Researcher: This site on CcmA, a Bacteroidota protein involved in cell shape determination, presents strands with backbone groups that need hydrogen-bond partners, alongside greasy and charged side chains. How can a minibinder accommodate them all?

The target: MFGSKNEKTTGNNAAPSANSSNSIVDGTHIKGDIVASNDIRIDGTLIGKLDCKGRVILGAQGKIEGDITCINAIIEGTFTGNLDVKELLTVKETGVVNGDIRCDKLFIQTGAVFNTTCTMGGQKLKPLVNKEPSQKVNN

The starting binder: SNSYYHNEVIFPPAGGKGKDQKVKFPKGAKLTHLHASKDTHIYTFKIEKNGKTYSLKKYIPGNSAKEAKKAFEELIEMMEKDQQ

Predicted structure:
């Protein structure tokens, strides 16, 4: 019993970066600012700013704390901070997003946590039980 | 008038059965909280418009996307009536 020739079965172990995007692997810890012109995948930990002119992918083991600006984001890991996504934000089943979040379209899978917290202080929710404050216009 | 934080919110069906449920999000409003708990099936929604916050918390058995859409639309309707 043997498989095909080794060349056919093993020839596709090509370099992972043949065509690519930036990648930060699990176990890597970065404290600082990243500016990326291409897509970036984060499977490690970033504390700081990420300014990406493309798509950010935060893998399930990845953690980012700070600020992200990008065009599209896919969140499978944990993000805390300010997230500004120009187009589509996808929060996958394992994804947790906390902080101030802006996007055009929001795709939320079951199991995901999307939580924007008000950090401005004093600006509290007003329960929708009274309309008294909404009549403040005096002409 | 062009301050869009979230134009559309999409709930995929639990377990991959069925179709995505899409909710058009009203102009000038912001989604400030959505917690779709897989364990408790409790959905918490919070939206904000013109300095006012509106919230809804609902148990949605099975994390039904169709029921999540209905709950979210109910909250949006409540906000729109208050803003008139």
């Amino acid at each position: 019993m043997f498989g095909s020739k080794n060349e056919k079965t093993t020839g596709n172990n090509a370099a992972p970066s043949a065509n690519s995007s930036n990648s930060i692997v699990d176990g890597t810890h970065i404290k600082g600012d990243i500016v990326a012109s291409n897509d970036i995948r984060i499977d490690g930990t970033l504390i700081g700013k990420l300014d990406c002119k493309g798509r950010v992918i935060l893998g399930a083991q990845g953690k980012i704390e700070g600020d992200i600006t990008c065009i599209n984001a896919i969140i499978e890991g944990t993000f805390t901070g300010n997230l500004d996504v120009k187009e589509l934000l996808t929060v996958k089943e394992t994804g947790v997003v906390n902080g101030d979040i802006r996007c055009d379209k929001l795709f939320i899978q079951t199991g995901a946590v999307f939580n924007t917290t008000c950090t401005m202080g004093g600006q509290k929710l007003k329960p929708l039980v009274n309309k008294e404050p909404s009549q403040k216009v005096n002409n | 008038s062009n301050s869009y934080y979230h134009n559309e919110v999409i709930f995929p069906p639990a377990g991959g059965k069925g179709k995505d449920q899409k909710v058009k999000f009203p102009k000038g409003a912001k989604l400030t909280h959505l917690h779709a708990s897989k364990d408790t099936h409790i959905y918490t929604f919070k939206i904000e418009k013109n300095g006012k916050t509106y919230s809804l918390k609902k148990y949605i058995p099975g994390n039904s996307a169709k029921e999540a859409k209905k709950a979210f639309e109910e909250l949006i309707e409540m906000m729109e009536k208050d803003q008139q």

Modeller: Every structure and effect we discuss is computed, not measured. Initially, binder strand 1 pairs with the target's backbone at L106 and I108, and strand 3 pairs at G111, F114 and T116.

Researcher: The first step is Y54→M, in binder strand 5, where tyrosine has no steady target contact. How does it alter recognition?

Modeller: Predicted recognition is essentially unchanged, so Y54 stays. Methionine makes no lasting contact either, which probably explains the indifference.

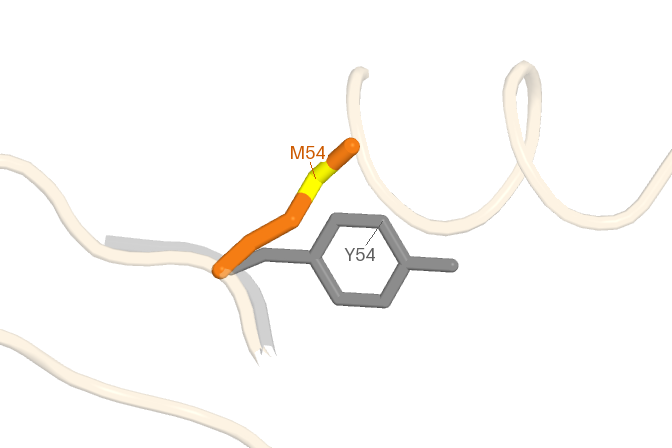
Y54→M has no target residue close enough to draw; close-ups show old side chains gray, new ones orange and target residues blue. Throughout, dashed lines are the polar contacts of just the one model drawn; the text goes by what most predictions agree on, which may be fewer bonds.

Researcher: L34, in strand 3, rests against target I108 and F114 and pairs with the F114 backbone. Would L34→K hurt the grip?

Modeller: Yes, predicted binding weakens sharply. No reliable pose emerges, probably because burying a charge against those hydrocarbon side chains is costly.

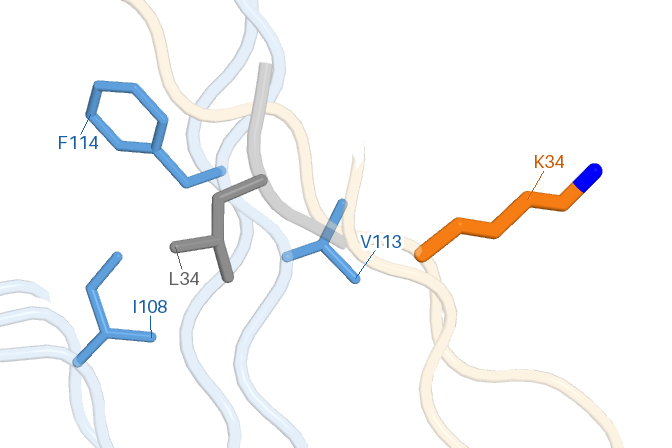
L34→K beside target I108, V113 and F114.

Researcher: Next come H6→N, L31→I and T32→N together. Loop residue H6 pairs with the backbone of target C103; in strand 3, L31 touches target F114 and T32 bonds to T116. Improvement or regression?

Modeller: A predicted improvement, and the new running best. The binder shifts: N6 only grazes target D104, and binder N7 loses a hydrogen bond to it. I31 keeps F114 and adds a backbone hydrogen bond to T116, with which N32 still pairs. Better seating of strand 3 may help, but no single replacement can take the credit.

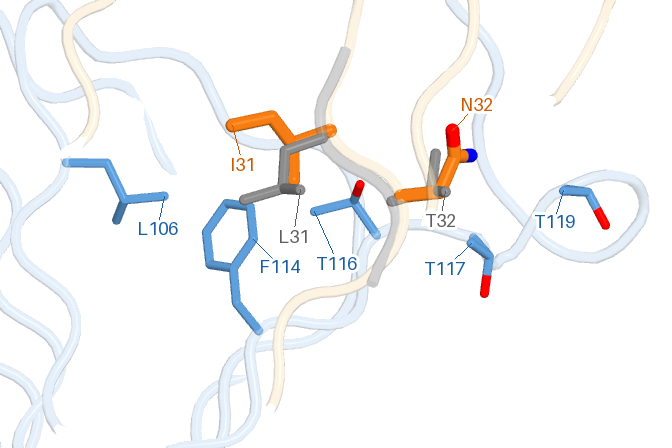
L31→I and T32→N near target L106, F114, T116, T117 and T119.

Researcher: S37, in strand 3, has no stable contact. True or false: S37→D would favor binding.

Modeller: True in the prediction, and D37 is carried forward. It only brushes target T110, but the pose moves and binder H33 gains a hydrogen bond to the target's F114 backbone. The benefit may be indirect.

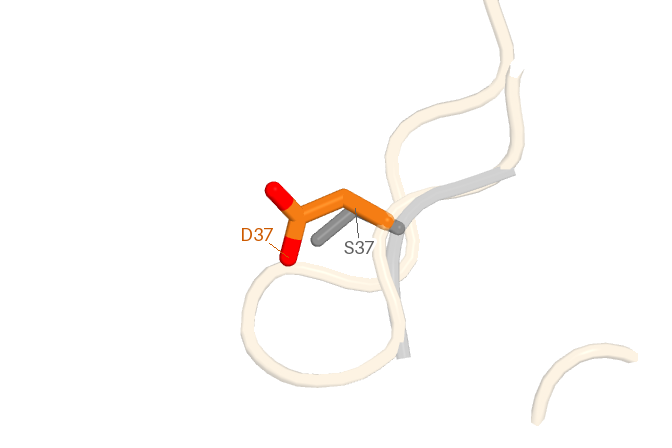
S37→D, with no target residue near enough to show.

Researcher: How does D37→E alter recognition, given that light touch on target T110?

Modeller: Predicted recognition worsens. Glutamate finds no steady partner, and in the shifted pose binder H35 loses its packing on target G111 and its bond to the A112 backbone. The charge is the same, so the extra length probably matters.

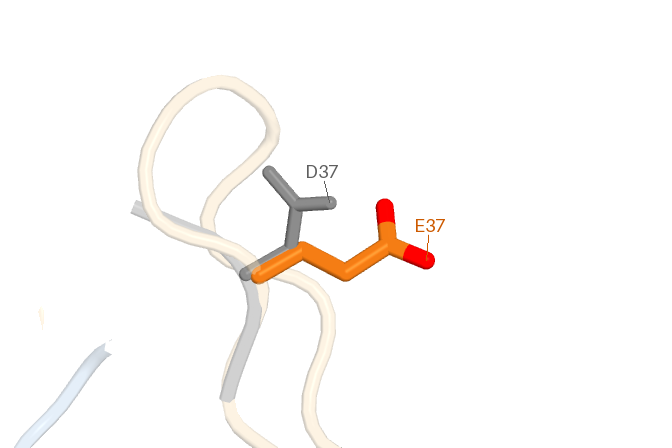
D37→E, with no target residue in drawing range.

Researcher: E8, in strand 1, pairs with the backbone of target D104 and L106 and forms a salt bridge with K105. Would E8→D hurt the grip?

Modeller: No, it is predicted to improve it, and D8 joins the running best. Only the L106 pairing survives, while the binder resettles and its N32 gains a hydrogen bond to the target's T116 backbone. The salt bridge seems dispensable, though the contacts do not fully explain the gain.

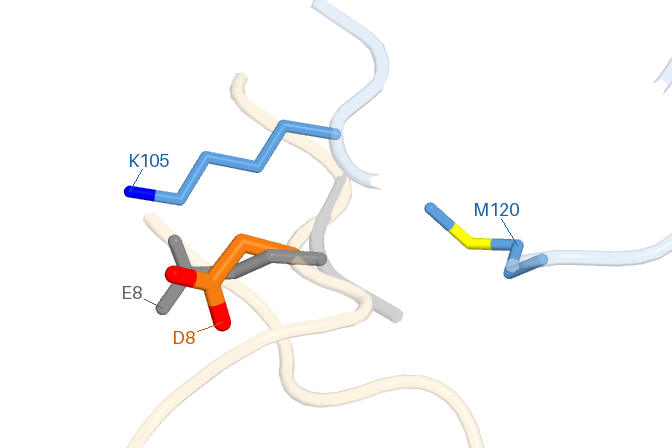
E8→D near target K105 and M120.

Researcher: Is D8→P, at that pairing with target L106, an improvement or a regression?

Modeller: A large predicted regression. Proline keeps the pairing and leans on target K105. Binder N7 and V9 gain contact with target D104 and L106, respectively, but N7 leaves M120. Proline's rigid ring and missing amide hydrogen may suit this strand poorly.

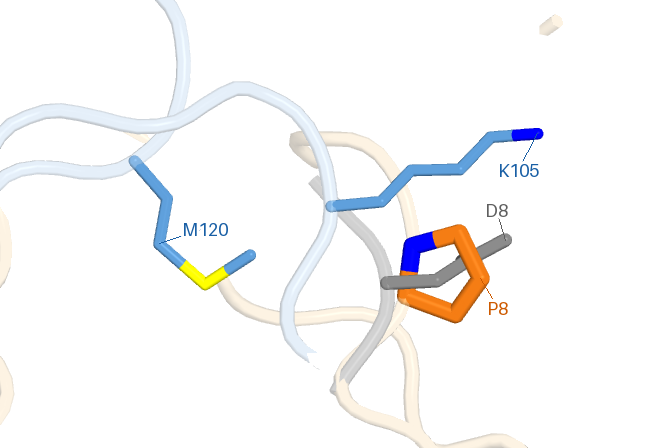
D8→P near target K105 and M120.

Researcher: True or false: D8→W, replacing the same L106 partner, would favor binding.

Modeller: False; it strongly disfavors predicted binding. Tryptophan pairs with target D104 and L106 and lies against K105, but the binder moves, and its N7, V9 and F25 all leave target M120. The local gains apparently cannot pay for that loss.

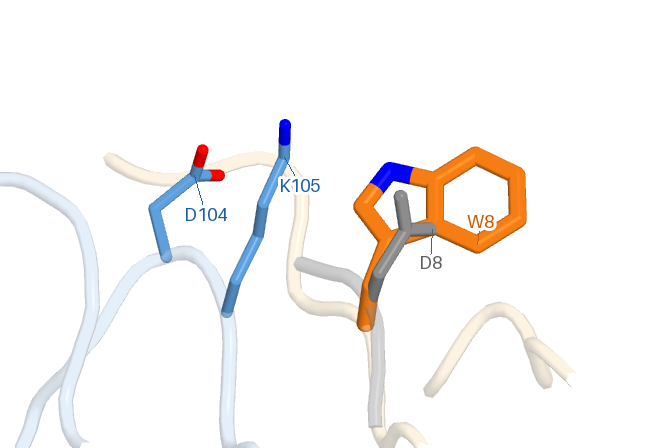
D8→W beside target D104 and K105.

Researcher: H35, in strand 3, touches target G111 and V113 and hydrogen-bonds to the A112 backbone. How does H35→L alter recognition?

Modeller: Predicted recognition is far worse, with no dependable pose. Leucine can pack, but its side chain cannot hydrogen-bond, which may leave that target backbone unsatisfied.

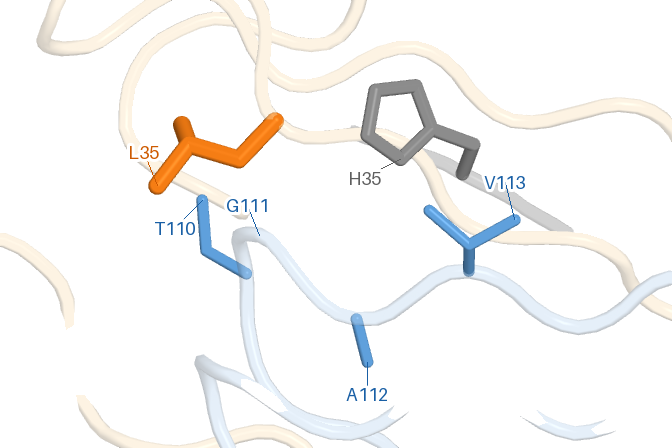
H35→L beside target T110, G111, A112 and V113.

Researcher: Loop residue N6 just grazes target D104. Would N6→S hurt the grip?

Modeller: Yes, greatly, according to the prediction. Serine skims target C103 through L106. In the shifted pose, binder Y5 meets target R102, N7 bonds to D104 and D8 forms a salt bridge with K105. Yet binder N7, V9 and F25 again abandon target M120, which seems the more valuable partner.

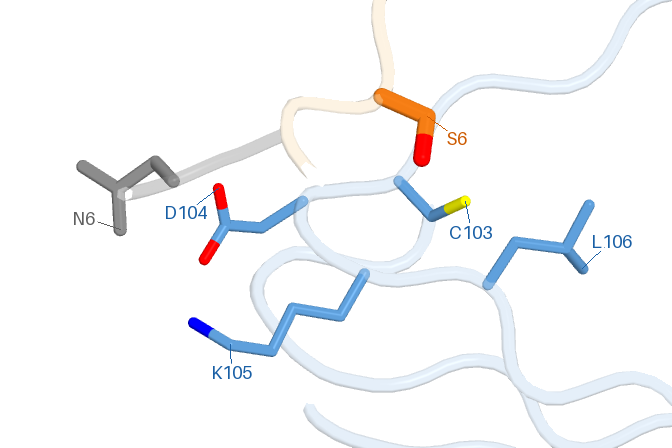
N6→S beside target C103, D104, K105 and L106.

Researcher: F25 sits in a loop, against target M120. Is F25→Y an improvement or a regression?

Modeller: A steep predicted regression. Tyrosine holds no steady contact, the pose shifts, binder N7 and V9 lose M120, and binder K30 loses target T117. The added hydroxyl may be too polar or too bulky for this snug spot.

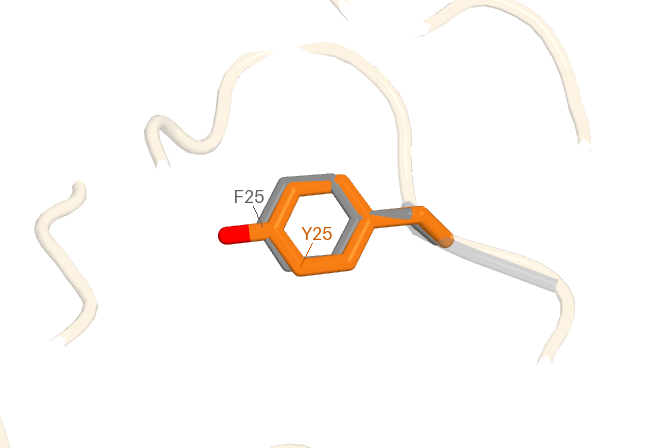
F25→Y, with no target residue close enough to appear.

Researcher: Loop residue N7 pairs with target D104, touches M120 and hydrogen-bonds to the G121 backbone. True or false: N7→Y would favor binding.

Modeller: False; predicted binding falls steeply. Tyrosine rests on target C103 instead, and the displaced binder gains the salt bridge from D8 to target K105 while losing its packing on M120 and T117. A large ring probably cannot fit where the small amide bonds.

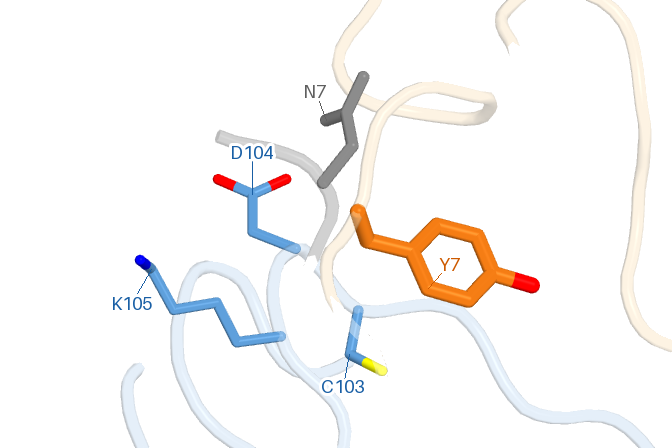
N7→Y beside target C103, D104 and K105.

Researcher: I31, in strand 3, nestles against target F114 and M120, with backbone bonds to T116 and C118. How does I31→M alter recognition?

Modeller: Predicted recognition deteriorates badly, and no pose is convincing. Leucine and isoleucine both dock here, so compact, branched shape may matter; methionine is greasy too, but longer and more flexible.

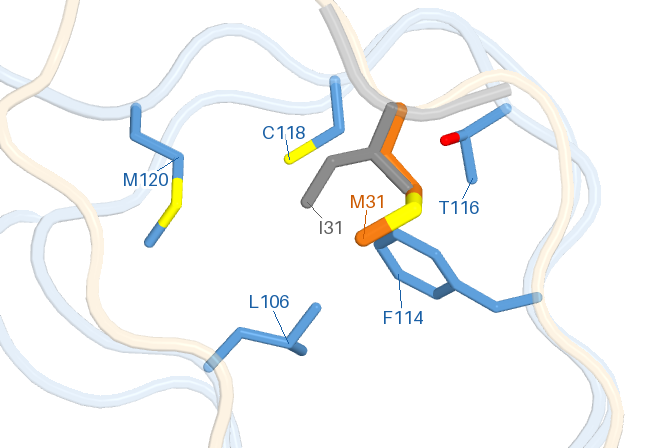
I31→M near target L106, F114, T116, C118 and M120.

Researcher: I10, in strand 1, pairs with target L106 and I108 and lies against F107. Would I10→T hurt the grip?

Modeller: Yes, the predicted loss is large. Threonine keeps no steady contact, and as the binder shifts, its N32 and H33 lose hydrogen bonds to target T116 and N115. Threonine branches similarly but is smaller and polar, so hydrophobic cover of F107 probably supports the pairing.

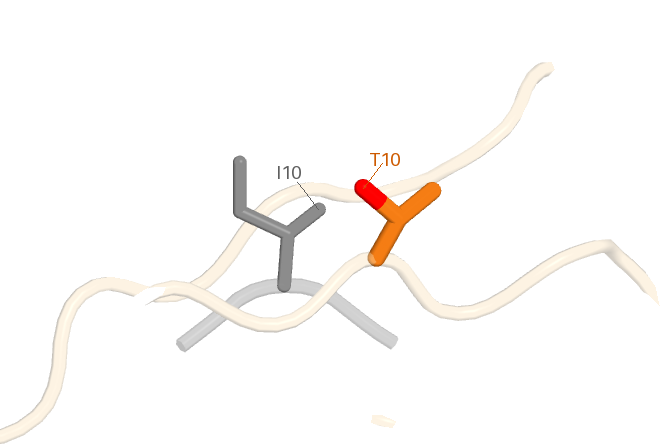
I10→T, with no target residue within drawing distance.

Researcher: Its neighbor F11 packs against target I108. Is F11→I an improvement or a regression?

Modeller: A major predicted regression, without a trustworthy pose. Isoleucine stays hydrophobic but may lack the ring's reach and broad face.

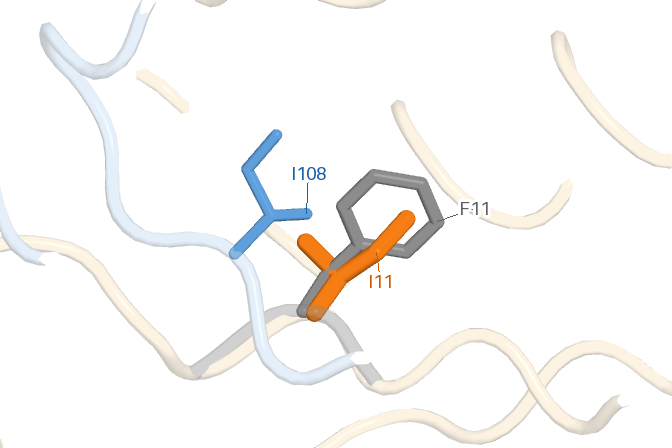
F11→I beside target I108.

Researcher: Y43, in strand 4, scarcely reaches target T110. True or false: Y43→W would favor binding.

Modeller: True, as predicted, and W43 enters the running best. Tryptophan settles against T110, although binder P12 loses contact with target I108. The larger ring plausibly closes a gap that tyrosine leaves.

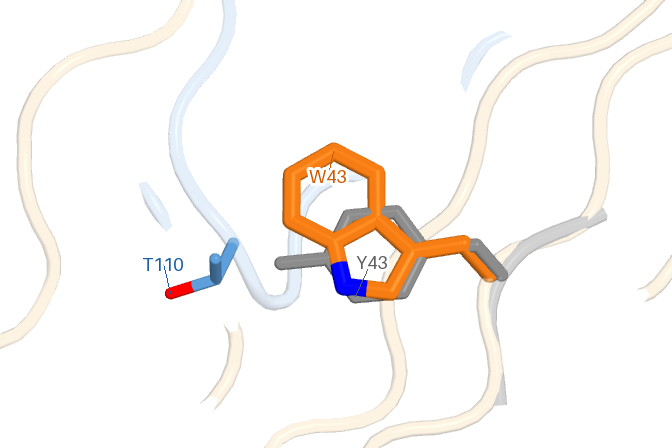
Y43→W beside target T110.

Researcher: With W43 present, how does D8→E alter recognition? Aspartate still pairs with target L106.

Modeller: Predicted recognition is about the same, so D8 stays. Glutamate keeps that pairing, binder N7 gains a backbone bond to target D104, and binder K22 no longer sits close to the like-charged target K105. Aspartate's earlier advantage seems to depend on context.

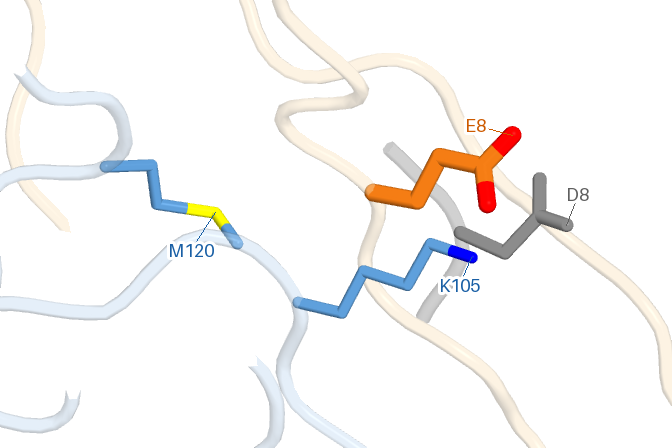
D8→E near target K105 and M120.

Researcher: Would F11→M, replacing the ring against target I108, hurt the grip?

Modeller: Yes, predicted binding is much weaker. Methionine hardly reaches I108, and binder K30 loses target C118; easing the closeness of binder K22 to target K105 does not compensate. As with isoleucine, hydrophobicity without the ring seems insufficient.

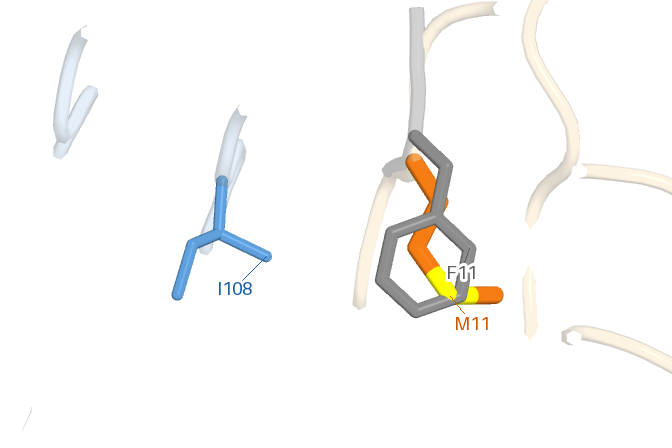
F11→M beside target I108.

Researcher: Which design is best overall?

Modeller: The one carrying H6→N, E8→D, L31→I, T32→N, S37→D and Y43→W. Its predicted binding is far better than the start's, and its interface is modelled with confidence.

Its sequence: SNSYYNNDVIFPPAGGKGKDQKVKFPKGAKINHLHADKDTHIWTFKIEKNGKTYSLKKYIPGNSAKEAKKAFEELIEMMEKDQQ

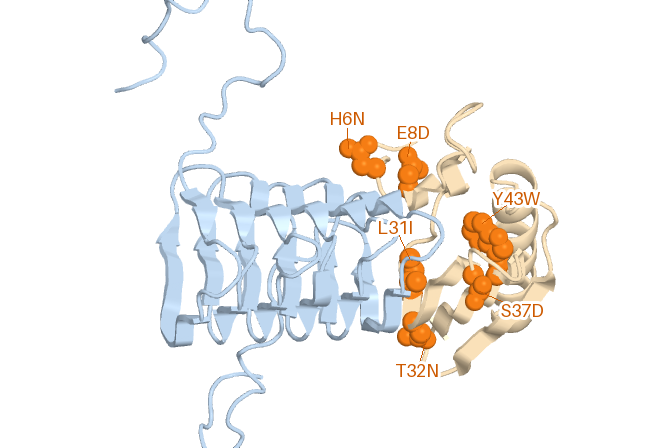
The final complex, with the target pale blue, the binder pale orange and side chains that differ from the start as orange spheres.

Researcher: What does this target want from a binder?

Modeller: The predictions favor backbone pairing along binder strands 1 and 3, supported by well-fitted hydrophobic side chains: I10 on target F107, aromatic F11 on I108, L34 on I108 and F114, and branched I31 on F114 and M120. Binder N7, V9 and F25 also gather around target M120, and variants that give it up fare badly even when they gain a salt bridge.

At the margins, they favor binder N7 and H35 for hydrogen bonds to the target backbone, asparagine over serine at binder position 6, either acid at 8, aspartate at 37, and a broad ring at 43 against target T110. They disfavor charge at 34, hydroxyl-bearing replacements at 10 or 25, bulky rings at 7 or 8, proline at 8, leucine at 35, and the assumption that any hydrophobic side chain will do at 11 or 31.